# Substitutions in a nanobody designed against an archaeal dehydratase

The target is 4a-hydroxytetrahydrobiopterin dehydratase from Archaea.

Target sequence: MKPQNAKRKAKTTATFGVEDISLADEDCVPNVTGKQKLSTDEAQALLGQINPQWSIEDQPCIQRAFSFPDFATALAFVVKAGAVCEEQNHHADFQLGWGFAVVKIWSHDAGGLTRSDFILAAKIDLI

Starting nanobody (VHH), numbered sequentially along the chain: QVQLVESGGGLVQAGASLRLSCAASGSSVNSKNALLGWYRQAPGKQRELVAAILVADDTANYADSVKGRFTISRDRAKNMVYLQMNSLKPEDTAVYYCNFLLFLSTGTEESWGQGTQVTVSS

All structures and binding effects described here come from computation rather than measurement.

## 1. F103M

The starting sequence serves as the first working design. F103M replaces Phe103 in the binder's CDR3, which rests against target Ala65, Phe100 and Val102 and hydrogen bonds through its backbone to target Gln63. Compared with the working design, the substitution produces much looser predicted binding and is dropped. No reliable bound arrangement emerges. A flexible methionine probably cannot cover this hydrophobic patch as a broad, rigid ring does.

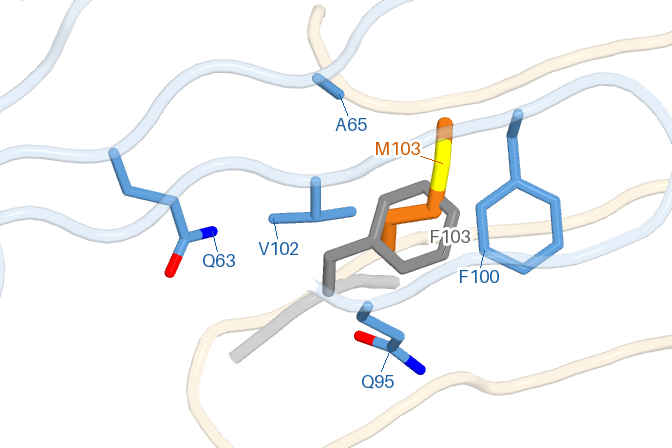
F103M with target Gln63, Ala65, Gln95, Phe100 and Val102, showing the old side chain in gray, the new one in orange and target residues in blue. Throughout, dashed lines are the polar contacts of just the one model drawn; the text counts only contacts that most of the models share.

## 2. L54D

L54D places aspartate in the binder's CDR2, where Leu54 lies against target Ala65 and Ser67. It is predicted to be a major setback, and leucine stays. The binder can no longer be positioned with confidence. A plausible cause is the cost of stripping water from a carboxylate when neither of those target residues offers a compensating charge.

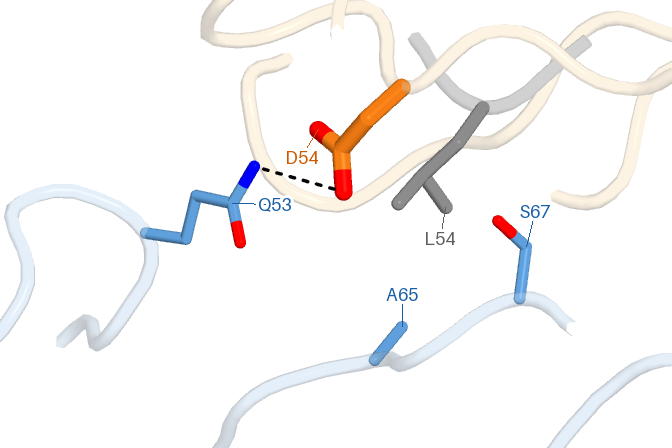
L54D beside target Gln53, Ala65 and Ser67.

## 3. L101M

Binder Leu101, in CDR3, contacts target Phe100, and L101M exchanges its branched side chain for an unbranched one. In the prediction, this appears to compromise binding, so it is not kept. Methionine still meets the same target ring, and the contacts do not explain the loss.

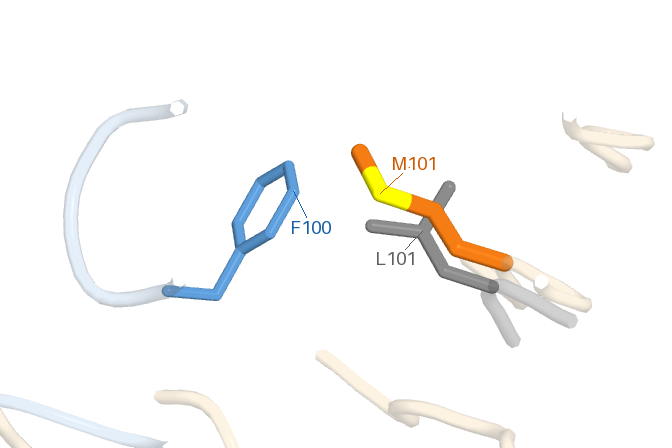
L101M next to target Phe100.

## 4. S105M

S105M enlarges Ser105 in the binder's CDR3. The serine sits against target Gln59, hydrogen bonds to the backbone of target Asp58, and uses its own backbone to bond with target Gln59 and Lys104. Predicted target engagement is sharply reduced relative to the working design, which is retained. The modelled complex is too uncertain to assign contacts. Methionine may be too bulky to fit where the binder's backbone approaches the target so closely.

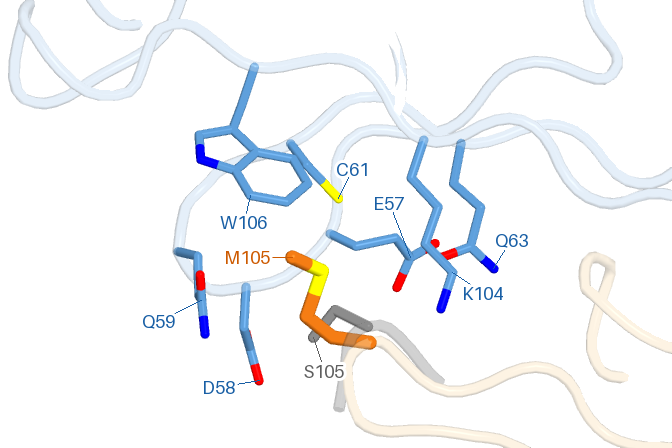
S105M among target residues including Asp58, Gln59, Cys61 and Lys104.

## 5. N33D

Asn33 in the binder's CDR1 hydrogen bonds to target Ser55, Glu57 and Gln63, and also leans on that glutamine. With N33D, the binder is expected to grip the target less well, and asparagine remains. Aspartate preserves the bonds to target Ser55 and Gln63 but loses the one to Glu57, whose negative charge now lies near its own. Trading an amide donor for a repelling carboxylate probably accounts for the decline.

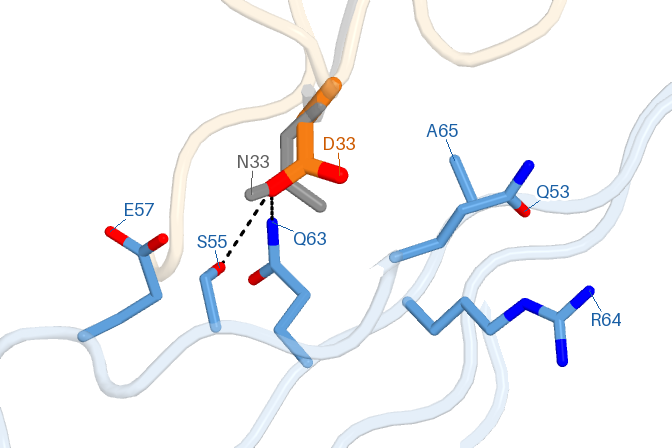
N33D and nearby target residues, including Ser55, Glu57 and Gln63.

## 6. L104Q

L104Q introduces a polar side chain at binder Leu104, a CDR3 residue whose backbone hydrogen bonds to target Lys104. The substitution is predicted to make a worse binder and is set aside. It yields no dependable model of the complex. A backbone bond does not itself require leucine, so the cause is unclear, although the side chain may help shape the loop.

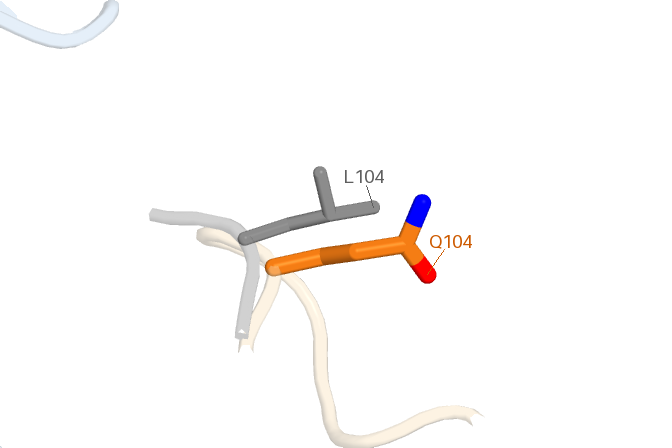
L104Q, with no target residue near enough to be drawn.

## 7. S105G

S105G removes the side chain of binder Ser105, the residue that contacts target Asp58, Gln59 and Lys104. It produces tighter predicted binding than the working design and is carried forward. Glycine gives up the bond to target Asp58 and the packing against Gln59, but keeps the backbone bonds to Gln59 and Lys104. Binder Phe103 also gains contact with target Gln95. Given the result with methionine, a smaller, more flexible residue may let CDR3 settle more comfortably onto the target.

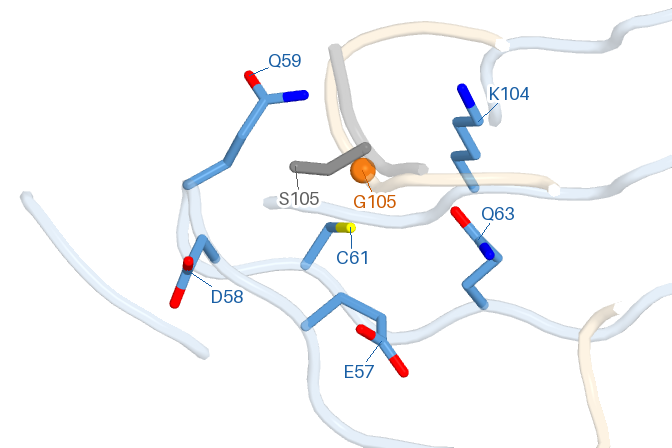
S105G with target residues including Asp58, Gln59 and Lys104.

## 8. G107D

G107D adds an acidic side chain at Gly107 in the binder's CDR3, which only grazes target Lys104. The prediction marks it as a severe setback against the new working design, and glycine is kept. Aspartate likewise makes only marginal contact with that lysine and forms no salt bridge. The contacts leave the loss unexplained, though the loop may need a backbone conformation that glycine adopts more easily.

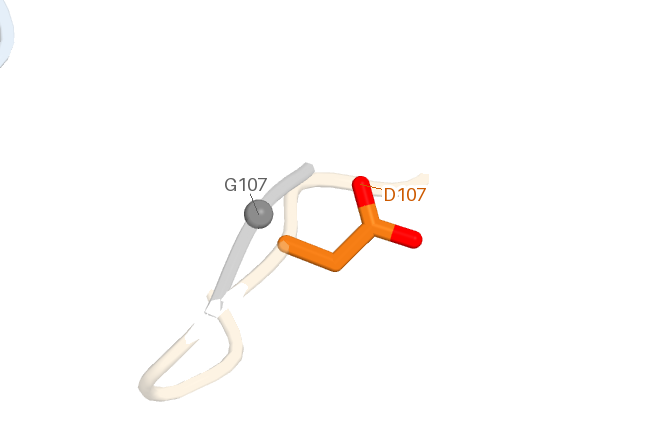
G107D, with no target residue within drawing distance.

## 9. N33F

N33F puts an aromatic ring in place of binder Asn33, the hydrogen-bonding partner of target Ser55, Glu57 and Gln63. As computed, it appears to compromise binding badly and is discarded. The binder's placement becomes uncertain. Phenylalanine is larger and cannot make the amide's hydrogen bonds, which, together with N33D, suggests that this polar site prefers a compact, neutral group able to both donate and accept them.

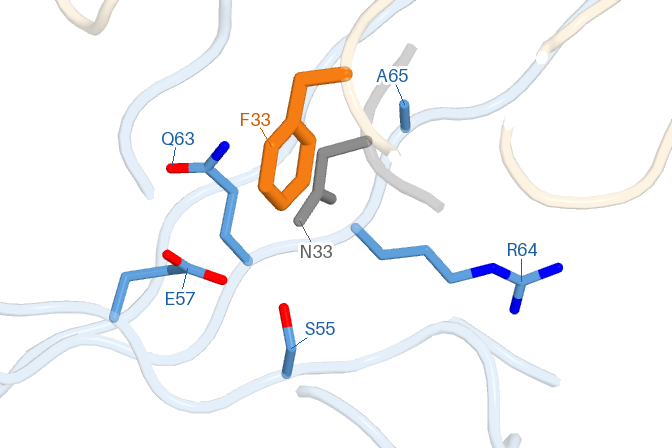
N33F facing target Ser55, Glu57, Gln63, Arg64 and Ala65.

## 10. N61R

N61R lengthens Asn61 in the binder's CDR2. The asparagine hydrogen bonds to target Ser67 and the backbone of target Phe68, and nestles against Phe68 and Pro69. Modelled engagement is reduced relative to the working design, so Asn61 stays. Arginine contacts target Phe68, Trp98 and Gly99 and bonds to the Trp98 backbone, but the original hydrogen bonds and the Pro69 contact disappear. The new interactions apparently do not repay the loss of the short amide's fit.

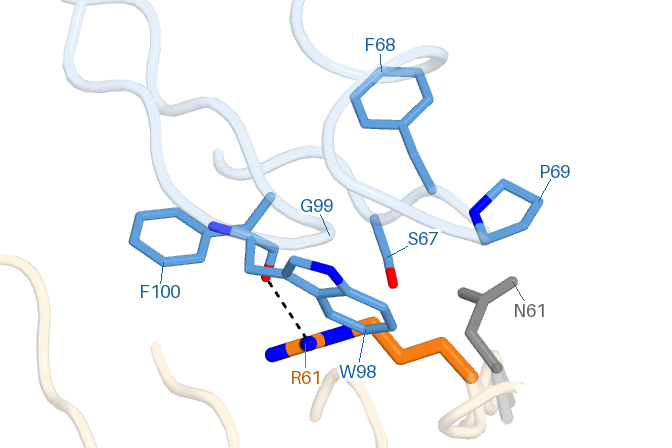
N61R with target Ser67, Phe68, Pro69, Trp98, Gly99 and Phe100.

## 11. L54Q

L54Q substitutes a neutral amide for binder Leu54, which in the current working design rests on target Ser67. It makes for a much worse predicted binder and is not adopted. No trustworthy bound pose is found. Because glutamine and aspartate both fare poorly, charge alone is unlikely to be the problem, and the position seems to need leucine's nonpolar surface or shape.

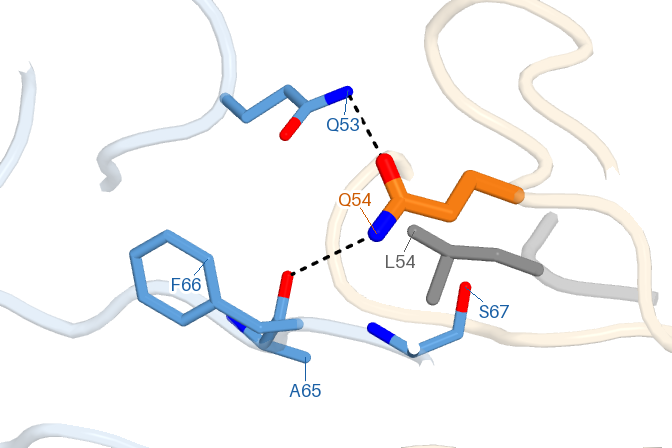
L54Q alongside target Gln53, Ala65, Phe66 and Ser67.

## 12. L101R

L101R brings a positive charge to binder position 101, where leucine lies against target Phe100. Compared with the working design, it produces tighter computed binding, and it is kept along with S105G. Arginine itself scarcely reaches target Phe100. The gains appear in CDR2, where binder Leu54 now meets target Phe66, and binder Asn61 contacts target Trp98 and bonds to the backbone of target Gly99. The benefit may therefore be indirect, through a shift in how the binder sits. Methionine keeps the ring contact yet fares worse, so packing at this position seems not to decide the outcome.

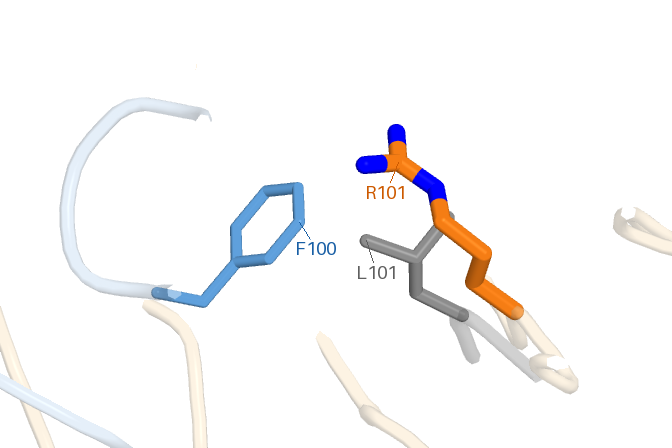
L101R near target Phe100.

## 13. L35F

Leu35 in the binder's CDR1 also touches target Phe100. With L35F, the binder is predicted to grip the target better, and the substitution joins the working design. Phenylalanine retains that contact and extends to target Ser67. Elsewhere, the backbone bond between binder Gly105 and target Lys104 reappears, while binder Phe103 loses contact with target Ala65. The larger ring probably fills the space over the target's strands more completely.

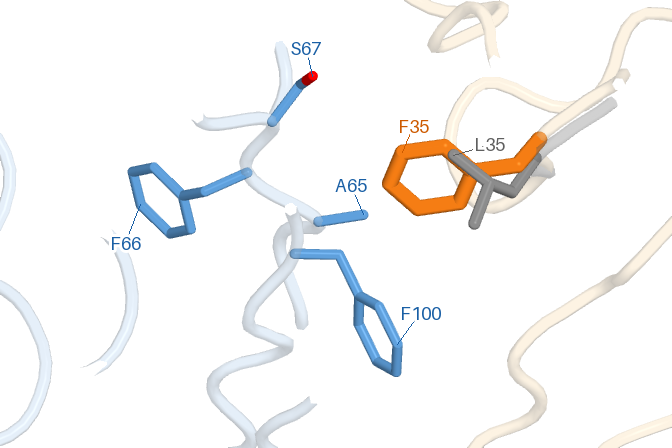
L35F with target Ala65, Phe66, Ser67 and Phe100.

## 14. G105K

G105K installs a long, basic side chain at binder Gly105, whose backbone hydrogen bonds to target Lys104. It is predicted to be a large setback, and glycine is retained. Lysine keeps that bond, adds one to the backbone of target Gln59, and lies against target Gln59, Cys61 and Trp106. Binder Asn33 also regains packing with target Gln63. These added contacts do not explain the decline. As with methionine, bulk may strain the loop, and a positive charge near target Lys104 could add a penalty.

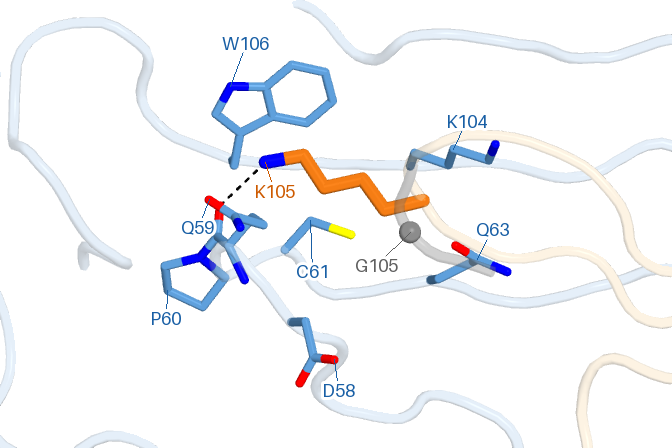
G105K among target residues including Gln59, Cys61, Lys104 and Trp106.

## 15. T106D

T106D alters Thr106 in the binder's CDR3, which just brushes target Gln59. The substitution appears neutral for predicted binding, and the working design is unchanged. Aspartate makes only glancing contact with target Gln59 and Lys104, while binder Gly105 recovers a backbone bond to target Gln59. The side chain is probably too peripheral for this exchange to matter.

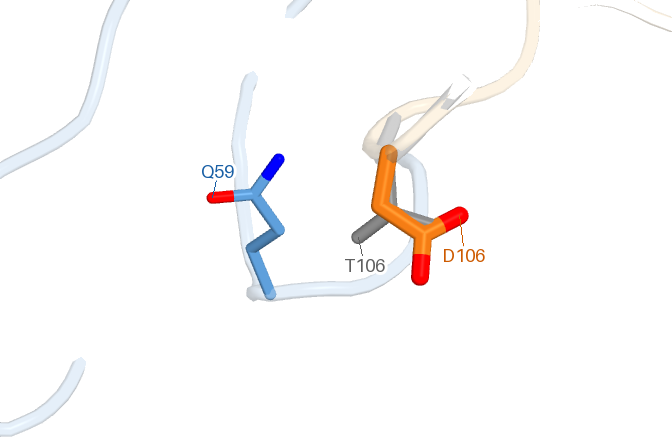
T106D beside target Gln59.

## The resulting design

The best design combines L35F, L101R and S105G. It is predicted to bind far better than the starting nanobody, and its interface is modelled with confidence.

Final sequence: QVQLVESGGGLVQAGASLRLSCAASGSSVNSKNAFLGWYRQAPGKQRELVAAILVADDTANYADSVKGRFTISRDRAKNMVYLQMNSLKPEDTAVYYCNFRLFLGTGTEESWGQGTQVTVSS

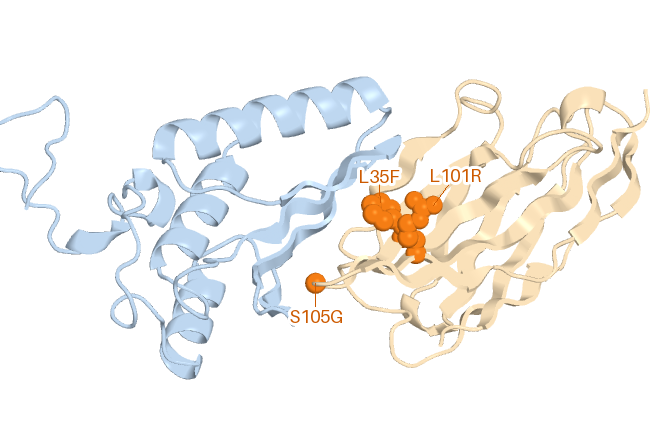
The whole final complex, with the target in pale blue, the binder in pale orange and the side chains that differ from the start as orange spheres.

## What the target wants from a binder

The predictions favor nonpolar cover over the target's strands. Binder Phe103 supplies an aromatic ring against target Gln95, Phe100 and Val102, and methionine is a poor replacement. Binder Phe35 spans target Ser67 and Phe100. Binder Leu54 covers target Ala65, Phe66 and Ser67, and both polar replacements tried there are strongly disfavored.

Around this core, the predictions favor short, neutral amides. Binder Asn33 pairs with target Ser55, Glu57 and Gln63, where an acid or an aromatic ring does worse. Binder Asn61 bonds to target Ser67 and the backbones of Phe68 and Gly99, and is preferred over arginine. Binder Lys32, Leu49, Ala56, Asp57 and Thr59 also contact the target, but their preferences are untested.

In CDR3, binder residues 103 to 105 hold target Gln63 and Lys104 through backbone hydrogen bonds, so loop shape probably matters. The predictions favor leucine over glutamine at binder position 104, glycine at 105, and arginine at 101, although that arginine makes little direct contact. They argue against long side chains at 105, even one that adds contacts, and against aspartate in place of Gly107, although the same acid is tolerated at 106.